The target was the YjbR protein from Actinomycetes, or possibly one domain of it. Its binding site spanned strands, loops and helices, mixing basic side chains with hydrophobic ones. All structures and binding outcomes described here were computed, not measured.

Target sequence: MNIDEVSRAALSLAGVRESSRAGRLKWALDGRLVARQIDDESVVIRTDFAEREQVLRAHPTTFFVPPRFDAHMMVVARLPDADPAAVTAAIHAAWELQRSA

Starting minibinder, 67 residues: RRRLRRRIRYYYRLYRRYKYEPEGFRIYNKLIELIRREFGVEEEVAEDILGLMGKYSEEKREEFINA

A model of the two together, with the target as the first chain:
Amino acid sequence: MNIDEVSRAALSLAGVRESSRAGRLKWALDGRLVARQIDDESVVIRTDFAEREQVLRAHPTTFFVPPRFDAHMMVVARLPDADPAAVTAAIHAAWELQRSA
Amino acid sequence: RRRLRRRIRYYYRLYRRYKYEPEGFRIYNKLIELIRREFGVEEEVAEDILGLMGKYSEEKREEFINA
């Protein structure tokens, strides 16, 4: 999976806007994080902690939490190693989470 | 500025208690917004600040926020 595929998945969701800062892309609903690029090949995706545990258990080769993000309500995906369906579903869940909040 | 720091302290206590509960996400979002405003930083830096708060004792946490 690549950044263009992440962008396409995020922008398919109602109200999601893409922006750029320092060469890194971000996808937000009303300014609230859905996903953002953290390096050339990795994204963070907004979760609550219950969902984070679920996706880590269900897709342990797609998702991980570096020590830096332990206290953050989010999960990281390394796109070259990722299951595209799992990443797309996580982006959709992030959008639902921000919509309900 | 002291009022905003007091609100951060209040929401941090709520976050610690409720972060694994359904309302925890809303509390997390509010806490991050307050930290962004207090320190004039972007969301990702505010989240790093929250992580640092988790490493201090509750007494030291107040000193960190109020500095």

The binder's first helix and the following loop lay against target F49. Its second helix covered a patch around target M73 and L97, and its third presented acidic residues to target K26, R36, R46 and R68. Each variant was built on the baseline, the best design up to that point, and compared with it. Edit positions always refer to the binder.

The first variant combined E to D at position 44 with D to E at position 48. These third-helix residues had formed salt bridges with target R36 and R68, respectively, and the latter also hydrogen-bonded to target H72. Predicted binding held steady, and the baseline was retained. Both salt bridges were lost, leaving only faint contacts with R36 and H72, which suggested that neither was essential here.

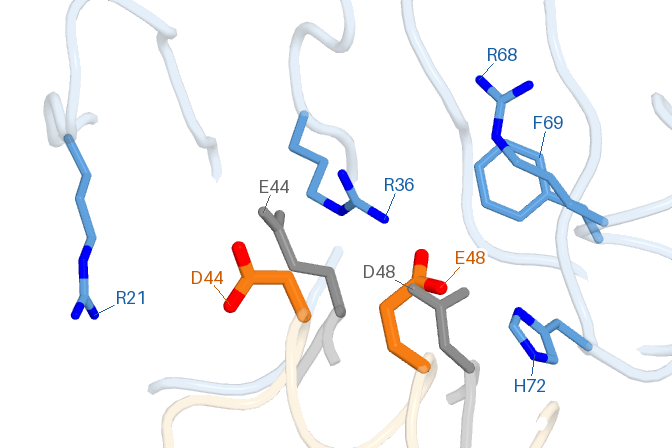
E to D at position 44 and D to E at position 48 near target R36, R68 and H72, with old side chains gray, new ones orange and target residues blue. Here and below, any dashes link polar atoms that lie close in one sampled model; the text goes by what most predictions agree on, which may be fewer bonds.

F to I at position 25 replaced a second-helix ring that rested on target R46, D48, M73, L97, Q98 and A101. The modelled association was on par with the baseline, and the edit was not kept. Isoleucine reached only R46, M73 and L97, but binder R26 and Y28 gained contacts that may have compensated.

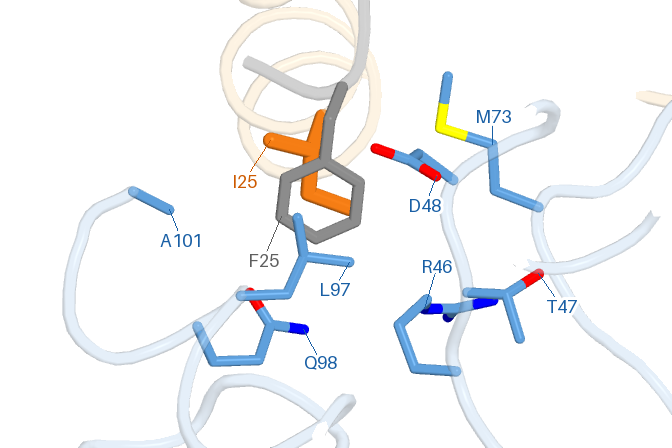
F to I at position 25, with target R46, M73 and L97.

The next variant carried Y to S at positions 15 and 20. Both tyrosines, in the first helix and adjoining loop, had leaned on target F49, and Y15 also hydrogen-bonded to the backbone of target A71. Predicted affinity was lower than the baseline's. No reliable bound arrangement emerged. Small polar serines probably could not cover F49, although the two edits were not separated.

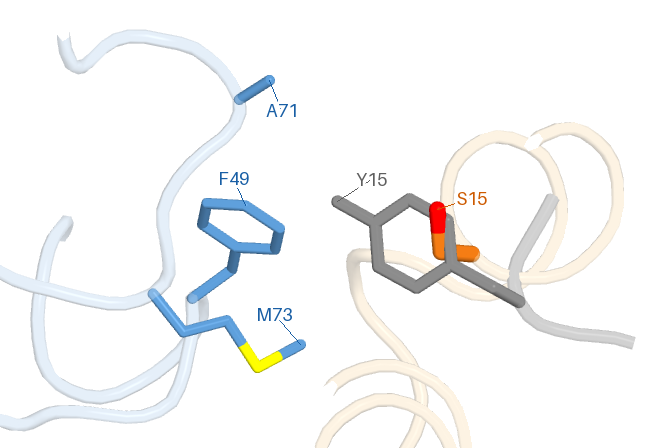
Y to S at position 15, with target F49, A71 and M73.

E to D at position 33, in the second helix, accompanied Y to L at position 56, in a loop. Neither original residue touched the target consistently. The binder was predicted to rank above the baseline and replaced it. The new residues also stayed clear of the target, so contacts did not explain the gain.

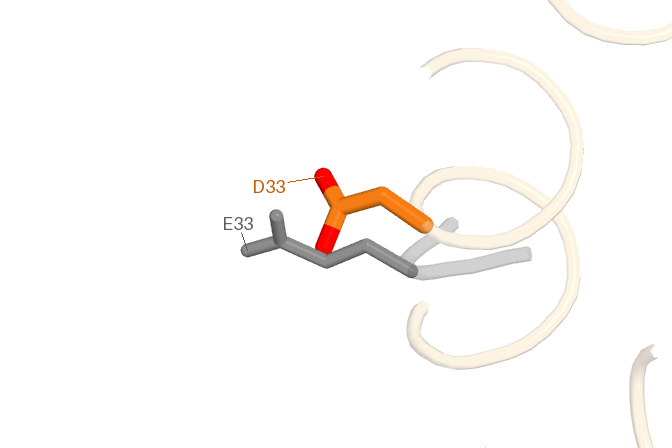
E to D at position 33, with no target residue near enough to be drawn.

E to N at position 47 altered a third-helix glutamate that paired with target R46 and lay against target H72. Computed binding worsened. Asparagine stayed against H72 and hydrogen-bonded to it through the backbone, while binder Y28 gained a hydrogen bond to R46. The shorter, neutral side chain may have been a poor partner for R46, offering neither charge nor much nonpolar surface.

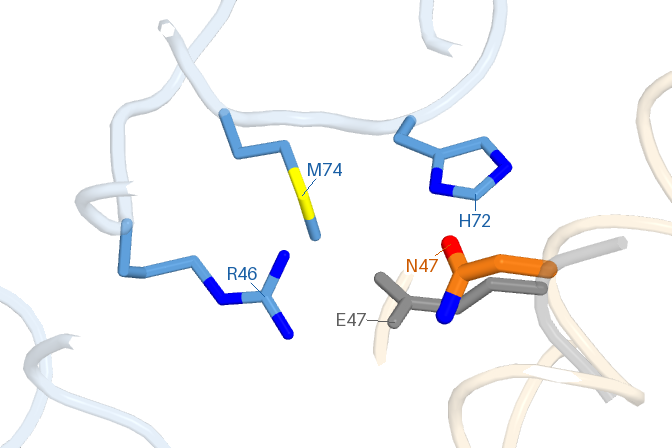
E to N at position 47, with target R46, H72 and M74.

Y to F at position 15 was paired with E to D at position 43. The tyrosine had contacted target F49 and A71, and the third-helix glutamate had formed a salt bridge with target R46. Association was predicted to be less favorable than for the baseline. Phenylalanine lay on target F49 and M73 but could not hydrogen-bond to A71, aspartate paired with target K26 instead of R46, and binder D48 lost its bond to target H72. Either edit could have been responsible.

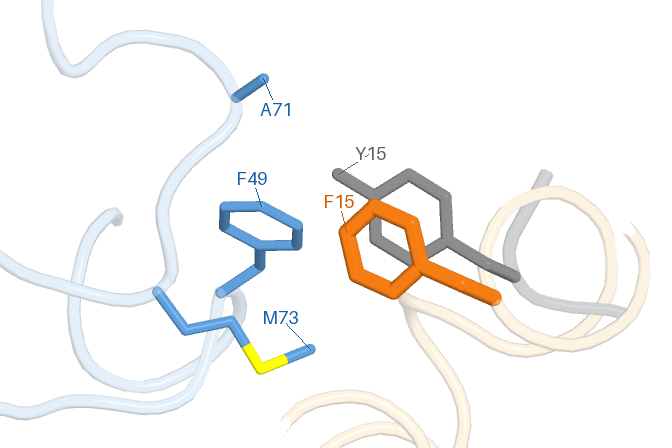
Y to F at position 15, with target F49, A71 and M73.

Y to M at position 15 and Y to F at position 28 removed two hydroxyl groups. Y15 had bonded to the target backbone at A71, and Y28, in the second helix, had done so at M73 while resting on target H72 and M73. Affinity appeared lower in the model. Methionine only grazed target F49, and phenylalanine lay against R46 and M73. Losing both backbone bonds together may have been costly.

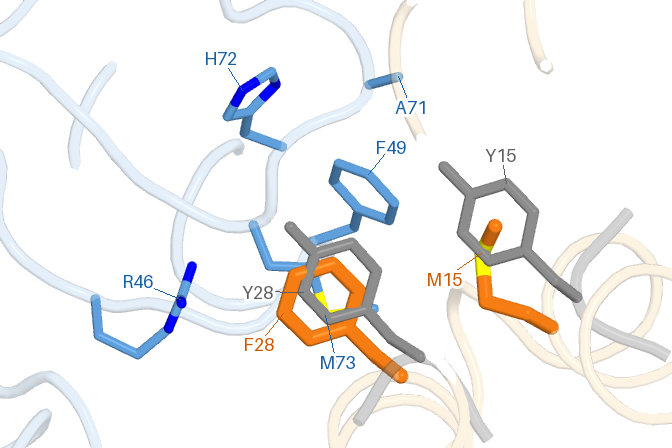
Y to M at position 15 and Y to F at position 28, with target F49, A71 and M73.

Y to E at position 15 came with E to R at position 47, changing residues that had contacted target F49 and A71, and R46 and H72, respectively. The binder ranked far below the baseline in predicted binding. It could not be placed on the target with confidence. A charge beside hydrophobic F49 and an arginine facing R46 were both plausible liabilities.

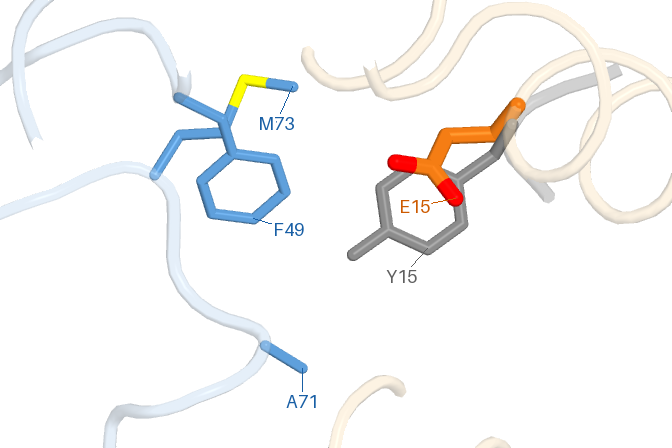
Y to E at position 15, overlaid on the earlier design's pose, with target F49, A71 and M73.

G to A at position 51 added a methyl group in the third helix, where glycine had just brushed target A71. Predicted binding improved greatly, and this variant became the baseline. Alanine lightly touched target A71 and H72. Binder N29 gained a hydrogen bond to target Q98 and binder E43 engaged target L33, while Y15 lost its firm contacts. Alanine favors helices more than glycine does, so it may have steadied the helix bearing the acidic residues.

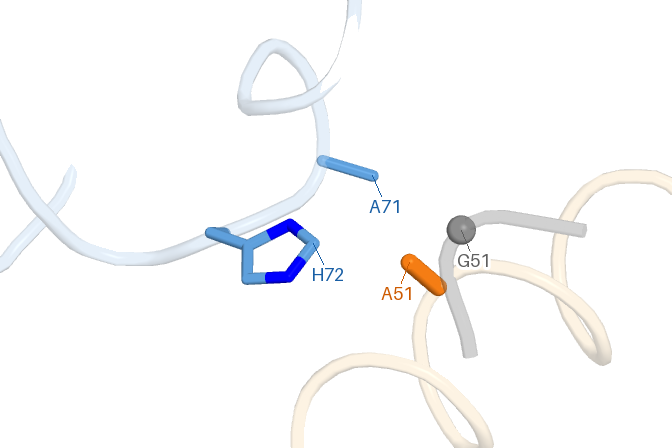
G to A at position 51, with target A71 and H72.

Y to F at position 15 was then combined with F to I at position 25. Y15 now only skimmed target F49, A71 and M73, whereas F25 lay on target R46, D48, L97, Q98 and A101. The computed association matched the baseline, which stayed in place. F15 remained peripheral, I25 kept R46 and L97, and binder E43 lost its contacts with L33 and R46. The tyrosine hydroxyl seemed dispensable in this setting.

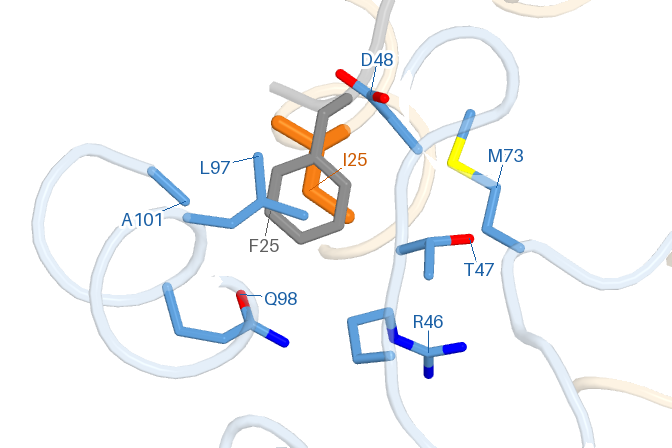
F to I at position 25, with target R46, L97 and Q98.

F to I at position 25 was next joined by G to M at position 54. The ring had covered the patch around target L97, and the third-helix glycine had no stable contact. Predicted affinity was far lower than the baseline's. Isoleucine rested on target R46, M73, L97 and A101, and methionine on A71. Despite some gains elsewhere, binder Y28 lost its bond to the M73 backbone and E43 left target L33, suggesting that the pair shifted the binder unfavorably.

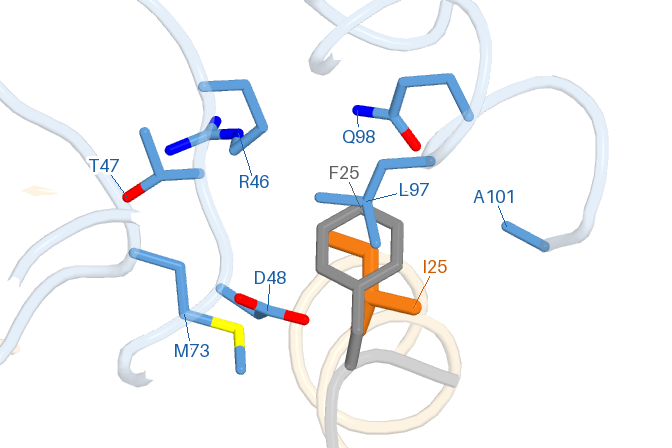
F to I at position 25, with target R46, M73, L97 and A101.

Another variant paired Y to F at position 15 with G to M at position 54, where the original residues made little or no target contact. It was expected to rank alongside the baseline and was not adopted. Phenylalanine settled on target F49 and methionine on A71, while other contacts were both gained and lost. Methionine was thus tolerated with F25 present, which pointed to the combination as the cause of the preceding drop.

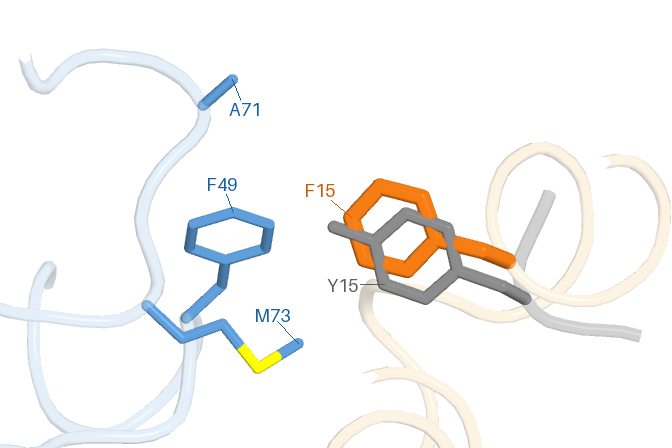
Y to F at position 15, with target F49, A71 and M73.

N to V at position 29 and E to L at position 38 made the second helix more hydrophobic. The asparagine had hydrogen-bonded to target Q98, and the glutamate had no lasting contact. Modelled binding improved, and both edits entered the baseline. Valine lightly touched target R32, Q98 and A101, while leucine stayed off the target. The Q98 bond was evidently dispensable, but the contacts did not account for the gain.

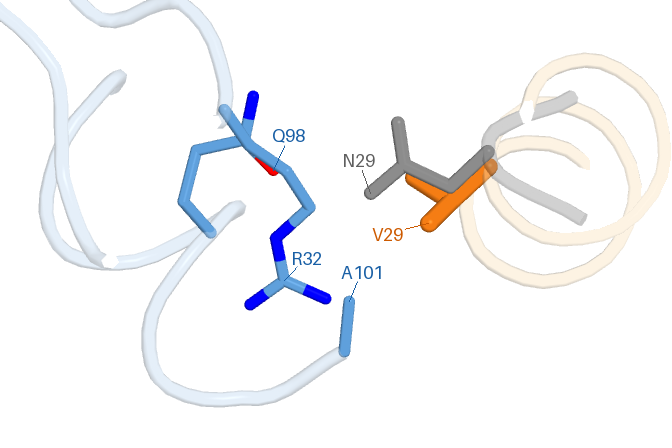
N to V at position 29, with target R32, Q98 and A101.

G to F at position 24 accompanied F to Y at position 25. The second-helix glycine had grazed target M73, next to the ring covering the L97 patch. The predicted association was disfavored relative to the baseline. F24 found no steady partner, while Y25 hydrogen-bonded to target R46 and Q98. Binder Y28 lost its bond to M73 and binder D48 its salt bridge with target R68, so the added bulk may have disturbed the fit.

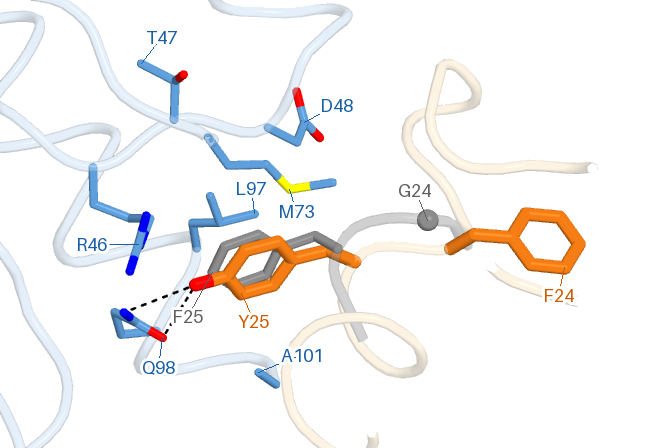
G to F at position 24 and F to Y at position 25, with target R46, M73 and Q98.

F to Y at position 25, on the same patch, was also tested with E to Q at position 43. That glutamate had paired with target K26 and R46 and bonded to the backbone of target L33. Computed affinity fell below the baseline's. Tyrosine again bonded to R46 and Q98, and Y28 again lost its bond to M73, while glutamine barely reached R46. The new hydrogen bonds apparently did not offset the losses.

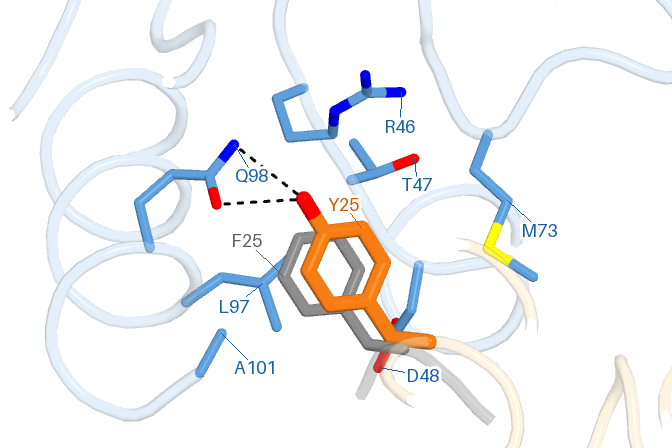
F to Y at position 25, with target R46, M73 and Q98.

E to L at position 43 and E to K at position 47 replaced both glutamates that paired with target R46, the first of which also engaged K26 and L33. The binder was predicted to rank far below the baseline. No dependable pose was obtained. Removing two negative charges and adding a positive one probably set up repulsion with this basic surface.

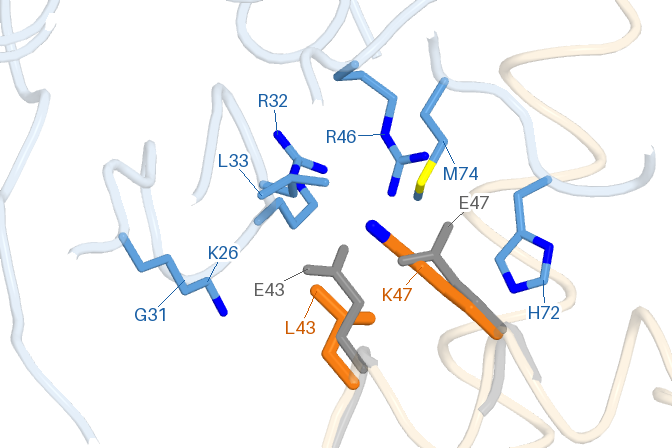
E to L at position 43 and E to K at position 47, overlaid on the earlier design's pose, with target K26, L33 and R46.

E to G at position 43 was combined with D to E at position 48. The glutamate had engaged target K26, R46 and L33, and the aspartate target R68 and H72. Predicted binding worsened. Binder E48 preserved both of its predecessor's interactions, whereas glycine made none. Position 43 was the likelier cause, through lost contacts or a more flexible helix.

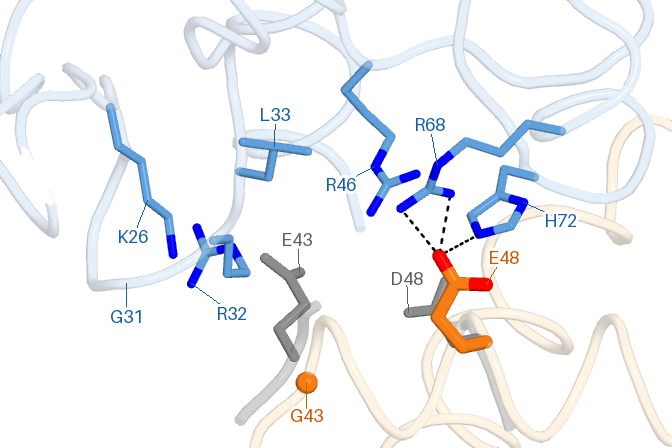
E to G at position 43 and D to E at position 48, with target K26, R46, R68 and H72.

F to I at position 25 was tested alone on the current baseline, where the ring still lay on target R46, D48, L97, Q98 and A101. The modelled association was less favorable. Isoleucine contacted only R46 and M73. Unlike in its earlier appearances it missed L97, suggesting that the smaller side chain's adequacy depended on the rest of the binder.

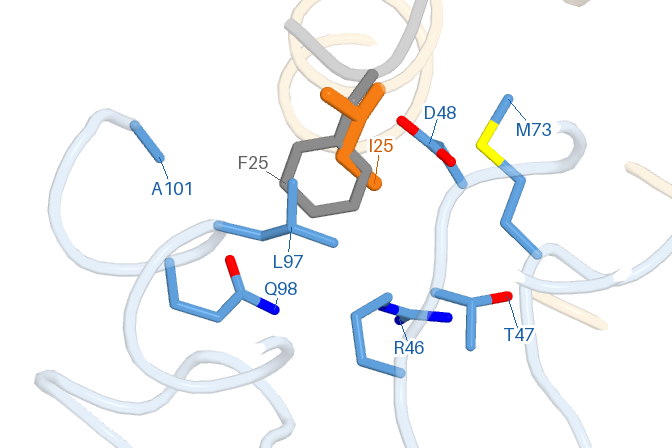
F to I at position 25, with target R46, M73 and L97.

Y to V at position 28 was paired with E to L at position 47. The tyrosine had rested on target M73 and bonded to its backbone, and the glutamate had paired with target R46. Predicted affinity was about the same, and the baseline was unchanged. Valine lay on M73 and leucine on R46, while binder E43 lost its salt bridges. Nonpolar packing, including new contacts of binder F25 with target T47 and V29 with A101, may have replaced the polar interactions.

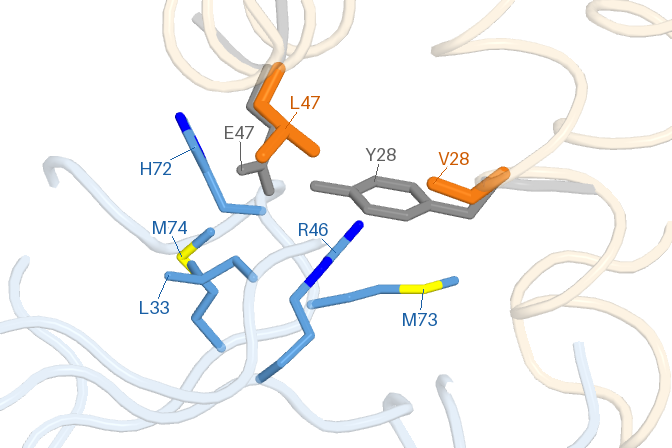
Y to V at position 28 and E to L at position 47, with target R46, H72 and M73.

The best design carried E to D at position 33, Y to L at position 56, G to A at position 51, N to V at position 29 and E to L at position 38. It was predicted to bind far better than the starting design, with a confidently modelled interface.

Its sequence: RRRLRRRIRYYYRLYRRYKYEPEGFRIYVKLIDLIRRLFGVEEEVAEDILALMGKLSEEKREEFINA

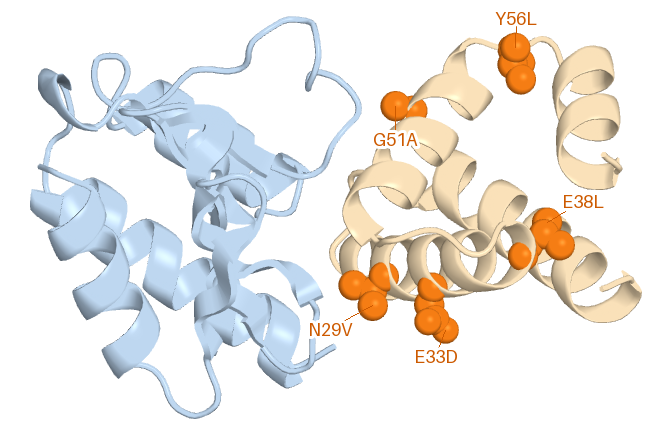
The final complex, with the target pale blue, the binder pale orange and side chains that differ from the start as orange spheres.

Overall, the predictions favored hydrophobic contacts flanked by an acidic helix. Phenylalanine was the most dependable residue at binder position 25, over target R46 and L97. Isoleucine was tolerated only in some settings, and both variants with tyrosine fared worse. Binder Y28 covered target M73, and K19 and Y20 covered target F49. On the third helix, E43, E44, E47 and D48 faced target K26, R36, R46 and R68. Individual salt bridges could be lost, but every variant replacing E43 ranked lower, always with a second edit present. Position 47 accepted glutamate, or leucine alongside V28, but asparagine was disfavored.

The clearest single gain came from alanine in place of glycine at position 51, and the other retained edits also touched the target lightly or not at all. The predictions argued against positive charge at position 47, serines at both 15 and 20, and combining isoleucine at 25 with methionine at 54.